Designing a minibinder for a SnoaL-like protein

How does a small helical protein hold on to the face of a β-sheet? This site, on a SnoaL-like protein from Microbacterium, mixes valines with histidines, aromatic rings and charged groups, so a binder must cover greasy surface without stranding polar atoms away from water.

Target sequence: MTASETLARYIAATNTHDFDEVQQLLDASAVYYFGDATCAGLAAVRAYFERTWALIPDEDYGAEDITWVVDAADAAVAVYTYRWSGHIDGQTRSGSGRATNVFHRTDSGWRLVHEHLSAGSAEEAGAGSDGDDICHSDR

Starting binder, 65 residues: QEKRTLTDEEFKAFIDRLIEERSGPGFFRLLDALERVLGGDESPVVREALDRMRAARAADEAAAQ

Every structure and every effect on binding here comes from a computer model's judgement of the interface, and none is measured. Substitutions are always in the binder, and each trial is compared with the parent sequence, the best design up to that point.

1. Does the Glu21Tyr, Leu30Tyr variant show enhanced affinity over the parent sequence? No, predicted affinity is diminished. Glu21, in helix 1, forms a salt bridge with the target's Arg98, while Leu30, in helix 2, grazes its Thr100, Val102, His114 and His116. The variant cannot be placed reliably; the lost charge or the bulkier ring at 30 could be responsible.

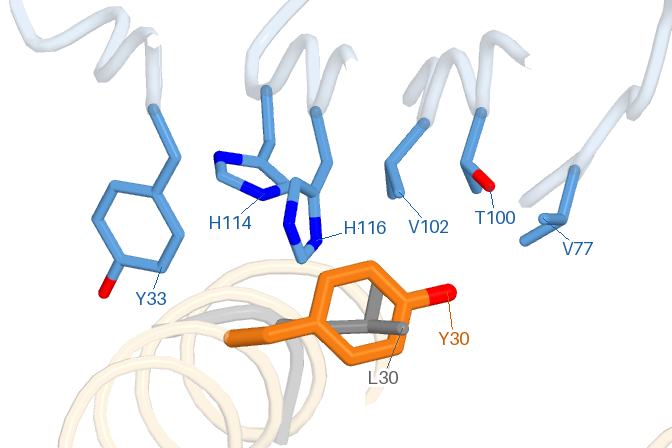
Leu30Tyr near target Thr100, Val102, His114 and His116, with the old side chain gray, the new one orange and target residues blue. The close-ups each come from a single predicted structure, whose polar contacts are dashed; the text counts only contacts that most of the models share.

2. True or false: Gln1Glu with Leu38Asn makes a weaker binder. True, it is predicted to be weaker. Terminal Gln1 has no lasting contact, but Leu38, in helix 2, rests against the target's Val70 and Ala75. The new binding mode is uncertain, plausibly because a polar amide suits that greasy patch poorly.

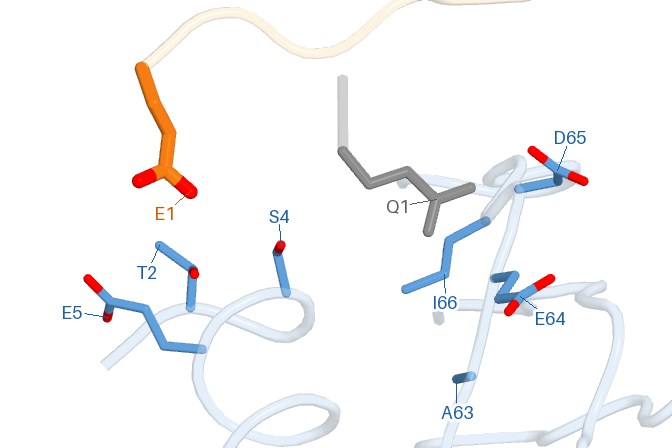
Gln1Glu, overlaid on the parent's pose, near target Thr2, Glu5, Glu64 and Asp65.

3. Is the interaction likely to be reinforced by Phe14Val and Gly26Ile? No, the model suggests it is undermined. Phe14, in helix 1, covers the target's Val69 and Val79, and the backbone of Gly26, in helix 2, hydrogen-bonds to its His116. No dependable arrangement emerges: valine may reach too little, or isoleucine may crowd a close approach.

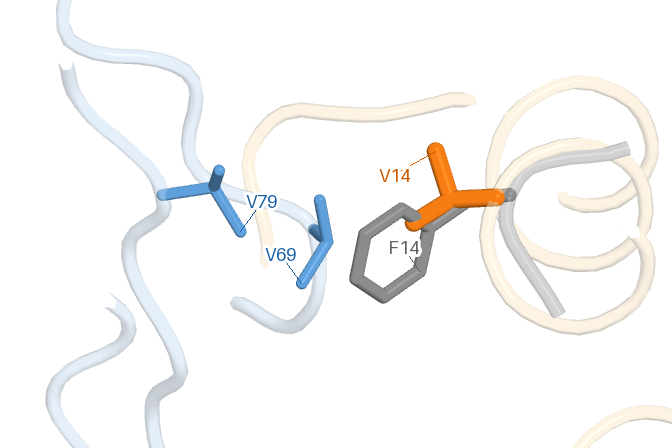
Phe14Val, overlaid on the parent's pose, with target Val69 and Val79.

4. Do Ala33Glu and Arg36Ala strengthen, weaken or preserve binding? They weaken it, by the computed estimate. In helix 2, Ala33 sits against the target's His114, while Arg36 pairs with its Asp27 and leans on its Val113. The variant's position is unresolved. Forcing a carboxylate into a close contact could be costly, as could trimming away the arginine.

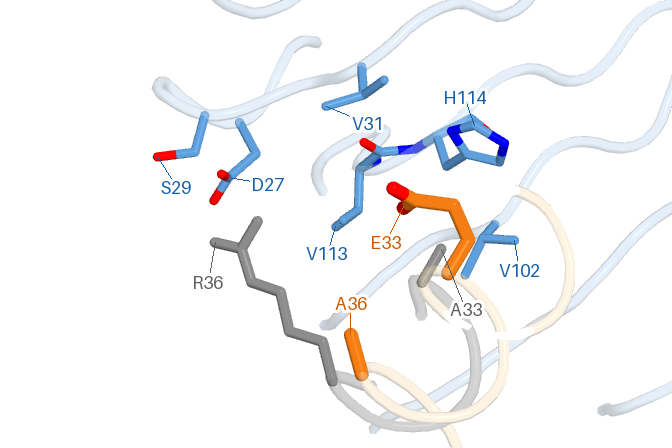
Ala33Glu and Arg36Ala, overlaid on the parent's pose, with target Asp27, Val113 and His114.

5. What do Arg4Leu and Phe11Glu do to recognition of the target? Predicted recognition suffers. Arg4, in the opening loop, hydrogen-bonds backbone to backbone with the target's Trp68, which leucine could in principle also do. Phe11, in helix 1, lies on the target's Val69 and Val70, so a charge there is the likelier reason the model finds no settled complex.

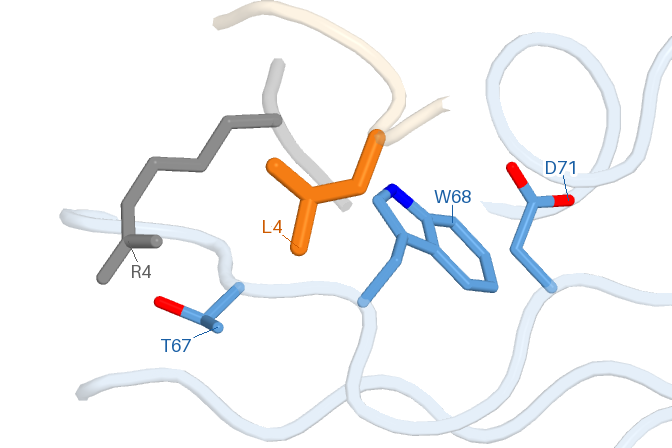
Arg4Leu with target Thr67, Trp68 and Asp71.

6. Where does the Leu6Phe, Phe11Asn variant stand against the parent sequence? Behind it, in predicted binding. Loop residue Leu6 touches the target's Thr67 and Val69 and makes a backbone hydrogen bond to its Trp68. The variant's placement is doubtful. Even a neutral polar group may be unwelcome at 11, though the larger ring at 6 could also contribute.

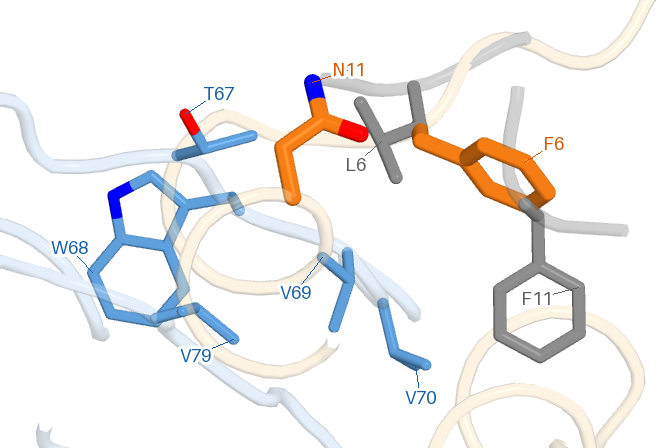
Leu6Phe and Phe11Asn, overlaid on the parent's pose, with target Thr67, Trp68, Val69 and Val70.

7. Is affinity enhanced by Leu6Val with Leu38Gln? No, it is computed to be diminished, and the geometry is uncertain. Valine shortens the side chain reaching the target's Thr67 and Val69, and glutamine again brings an amide to its Val70 and Ala75. Both leucines may matter, but neither is tested alone.

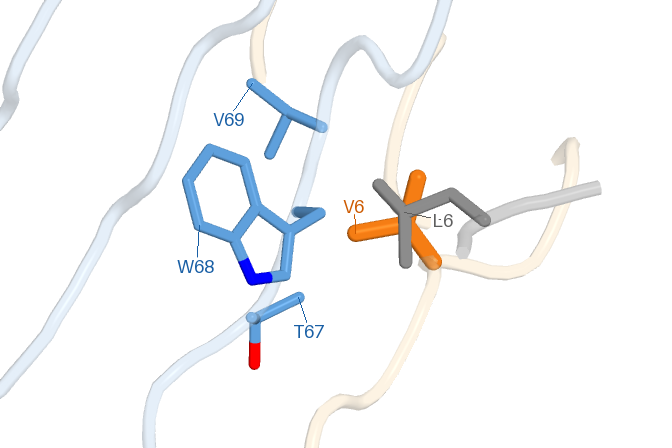
Leu6Val with target Thr67, Trp68 and Val69.

8. True or false: Thr5Val with Arg36Phe weakens binding. False, predicted binding becomes much stronger. In the loop, Val5 still touches the target's Asp71 but lacks threonine's hydrogen bond. Phe36 gives up the salt bridge to the target's Asp27, keeps its Val113 and gains its His104, while binder Val37 loses touch with Val113. An exposed salt bridge is often worth little, so a ring covering this surface may be the better bargain. Both substitutions enter the parent sequence.

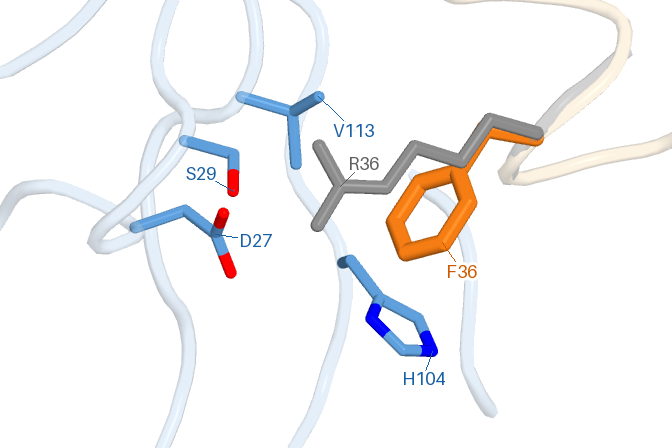
Arg36Phe with target Asp27, His104 and Val113.

9. Are Gln1Phe and Val37Ile likely to reinforce the interaction? No, they are predicted to undermine it severely. Gln1 has no stable partner, whereas Val37, in helix 2, nestles among the target's Ala75, Val102 and His104. The model cannot dock the variant with confidence, hinting that even one extra carbon at 37 is hard to accommodate.

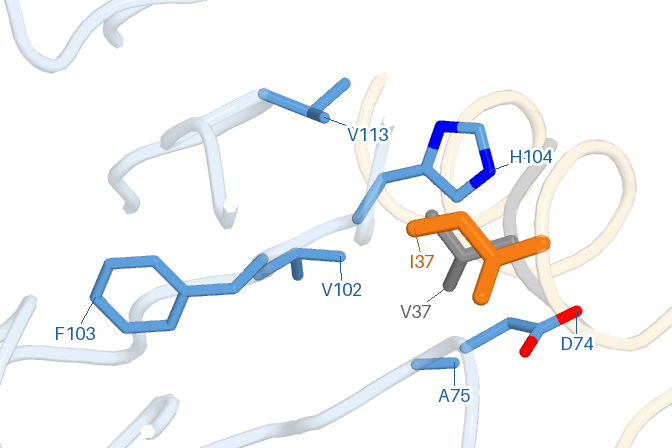
Val37Ile with target Ala75, Val102 and His104.

10. What is your estimate for Arg17Phe with Ala33Gly: stronger, weaker or preserved binding? Much weaker, by the model's estimate, with no trustworthy complex. Replacing Arg17, in helix 1, removes a like charge near the target's Arg98, which might seem helpful. But Ala33 now meets the target's Val102 and His114, and glycine both deletes that methyl group and tends to loosen a helix.

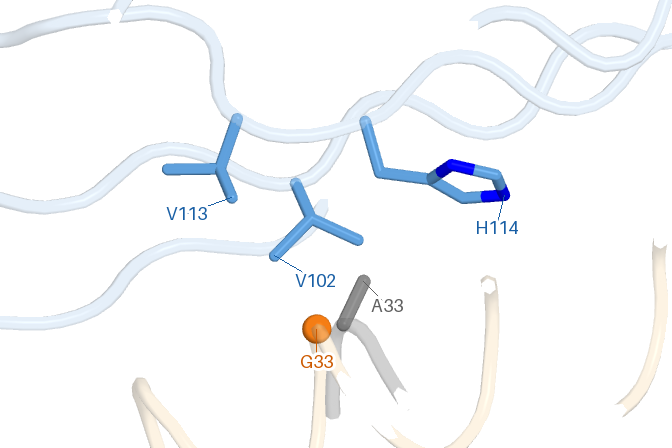
Ala33Gly with target Val102, Val113 and His114.

11. How do Phe36Arg and Val45Ala affect recognition? It suffers greatly in the prediction. Arg36 regains the salt bridge to the target's Asp27 and keeps its Val113, but loses its His104. Binder Arg4 also gains a hydrogen bond to the target's Thr67. Position 45, in helix 3, has no steady contact either way. This supports phenylalanine at 36 as the main gain of trial 8, although Val45Ala could affect the binder's own fold.

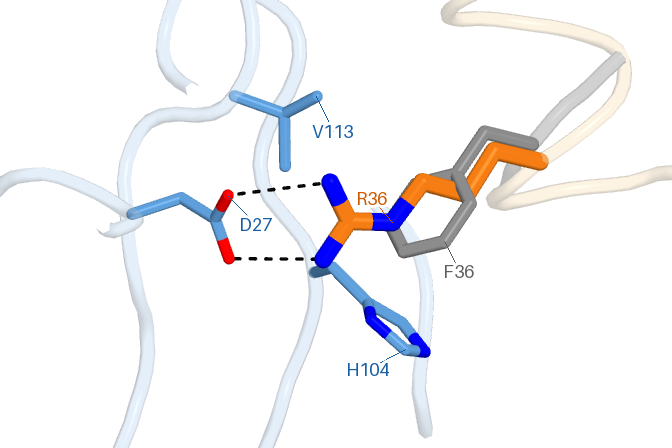
Phe36Arg with target Asp27, His104 and Val113.

12. Where does Leu30Trp with Val37Gly stand relative to the parent sequence? Far behind, as modelled. Leu30 lies against the target's His114, where tryptophan would demand much more room, and glycine removes the side chain that meets its Ala75, Val102 and His104. Either change could explain why no clear binding mode appears.

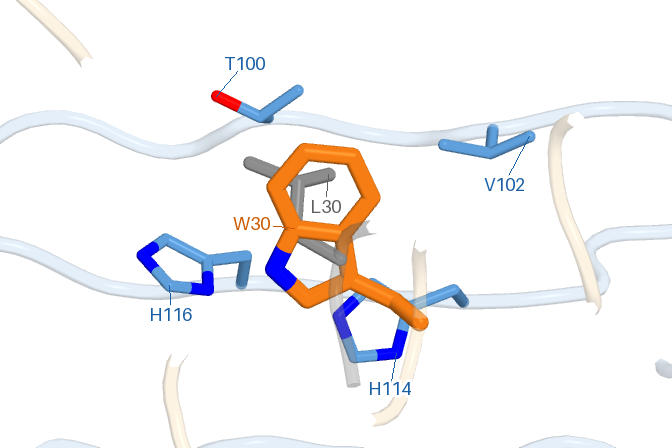
Leu30Trp, overlaid on the parent's pose, with target Thr100, Val102, His114 and His116.

13. Does the Gln1Leu, Ala33Met variant show enhanced affinity? No, expected affinity is greatly diminished and the placement unreliable. Since Gln1 makes no lasting contact, suspicion falls on the long methionine facing the target's Val102 and His114. Together with the glutamate and glycine variants, this suggests a space about the size of a methyl group.

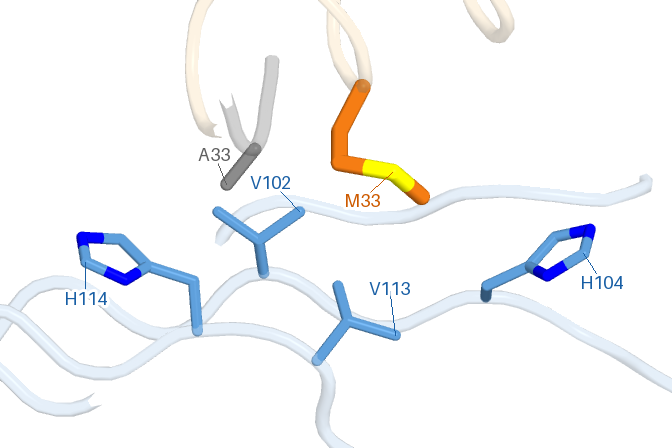
Ala33Met with target Val102, His104, Val113 and His114.

14. True or false: Glu2Asp with Val37Pro makes a weaker binder. True, far weaker by prediction. Glu2, in the opening loop, has no steady target partner, and aspartate keeps its charge. Proline lacks a backbone NH and may distort helix 2 where it meets the target's Ala75, Val102 and His104, though the variant's structure is too uncertain to say.

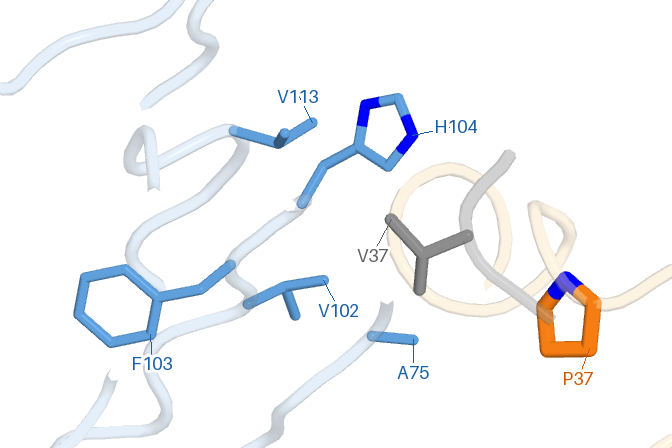
Val37Pro, overlaid on the parent's pose, with target Ala75, Val102 and His104.

15. Is the interaction likely to be reinforced by Leu18Val and Val37Leu? No, it is computed to be badly undermined, with no secure docking. Leu18, in helix 1, has no consistent target contact but may support the fold. Leucine at 37 stays greasy yet branches differently against the target's Ala75, Val102 and His104, so shape seems to matter as well as hydrophobicity.

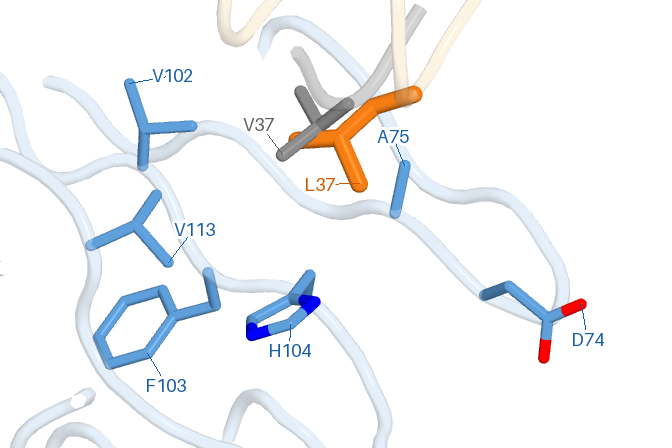
Val37Leu with target Ala75, Val102 and His104.

16. Do Ser23Asp and Gly40Asn strengthen, weaken or preserve binding? They strengthen it, by the computed estimate. Both lie in loops. Ser23 brushes the target's Tyr33, and Asp23 brushes its His116 as well, while position 40 has no steady contact before or after. Such faint contacts do not explain the gain; steadier loops are one possibility. Both substitutions join the parent sequence.

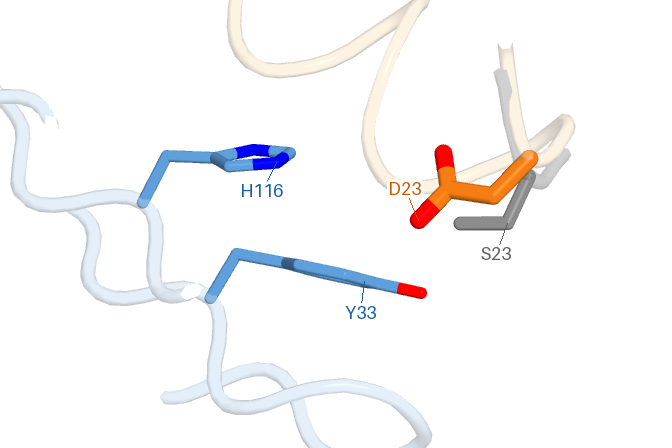
Ser23Asp with target Tyr33 and His116.

17. What happens to recognition with Arg29Ala and Ala49Gly? The model says it suffers. Arg29, in helix 2, skims the target's Val31, Tyr33, Thr38 and His114; alanine keeps only light contact with Val31 and His114, although binder Asp23 now settles against Tyr33. Position 49 has no steady contact in either form, but glycine may loosen helix 3, so the cause is unclear.

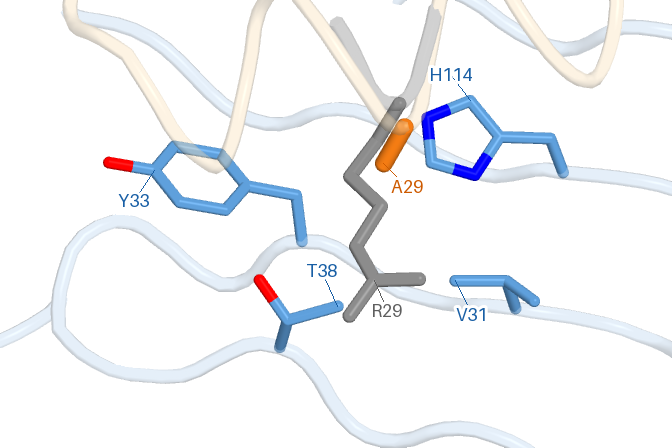
Arg29Ala with target Val31, Tyr33, Thr38 and His114.

18. Is the Phe11Ile, Leu34Phe variant ahead of the parent sequence, level or behind? Far behind in predicted binding. Phe11 rests on the target's Val69, and Leu34, in helix 2, on its Val102. Both replacements are hydrophobic, yet no convincing complex forms. Isoleucine may fail to cover what the ring does, or phenylalanine may overcrowd position 34.

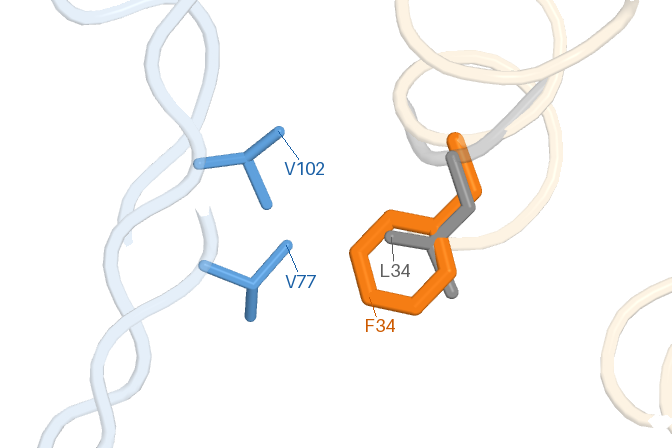
Leu34Phe with target Val77 and Val102.

19. Do Arg4Phe and Ala33Gly enhance affinity? No, predicted affinity falls sharply, and the binder's position is again in doubt. Arg4 lies along the target's Thr67 while bonding to the Trp68 backbone, and Ala33 meets its Val102 and His114. Glycine at 33 has now accompanied a large loss with two different partners, which implicates it without clearing Arg4Phe.

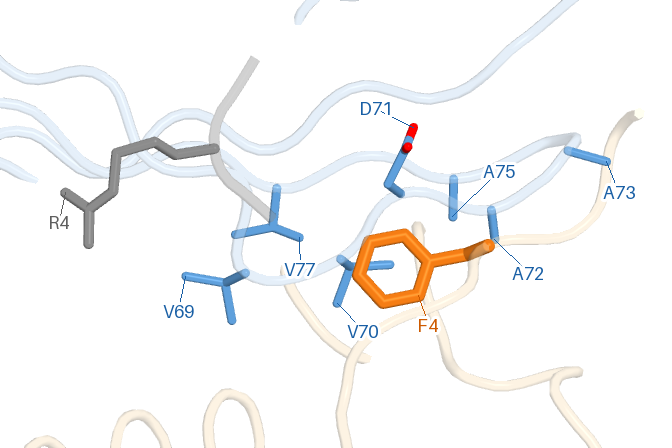
Arg4Phe, overlaid on the parent's pose, near target Val69, Val70 and Asp71.

The best design is that of trial 16, carrying Thr5Val, Ser23Asp, Arg36Phe and Gly40Asn. It is predicted to bind far better than the starting binder, with a confidently modelled interface.

Final sequence: QEKRVLTDEEFKAFIDRLIEERDGPGFFRLLDALEFVLGNDESPVVREALDRMRAARAADEAAAQ

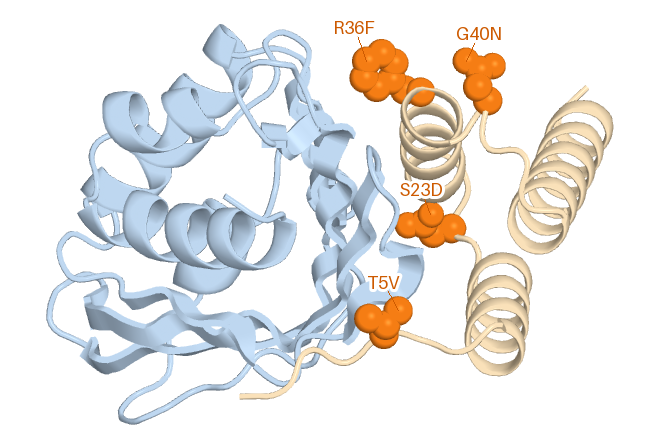
The final complex, with the target pale blue, the binder pale orange and side chains that differ from the start as orange spheres.

So what does this target want? Because substitutions come in pairs, preferences at single positions are inferences. The predictions favor a closely fitted hydrophobic face on helix 2, most clearly phenylalanine at 36 against the target's His104 and Val113. Around it they favor small Ala33 and compact Val37 near the target's Val102, and leucines at 30, 34 and 38. Binder Phe11 and Phe14 cover the target's Val69, with Phe14 also reaching its Val79.

The polar anchors are the backbones of binder Arg4 and Leu6 against the target's Trp68, binder Lys3 against its Asp71, and the backbone of binder Gly26 against its His116. Aspartate at 23 and asparagine at 40 are favored together, for uncertain reasons.

The predictions argue against polar groups at 11 and 38, large rings at 30 and 34, any of the tested replacements for Ala33 or Val37, and trading the ring at 36 for a salt bridge.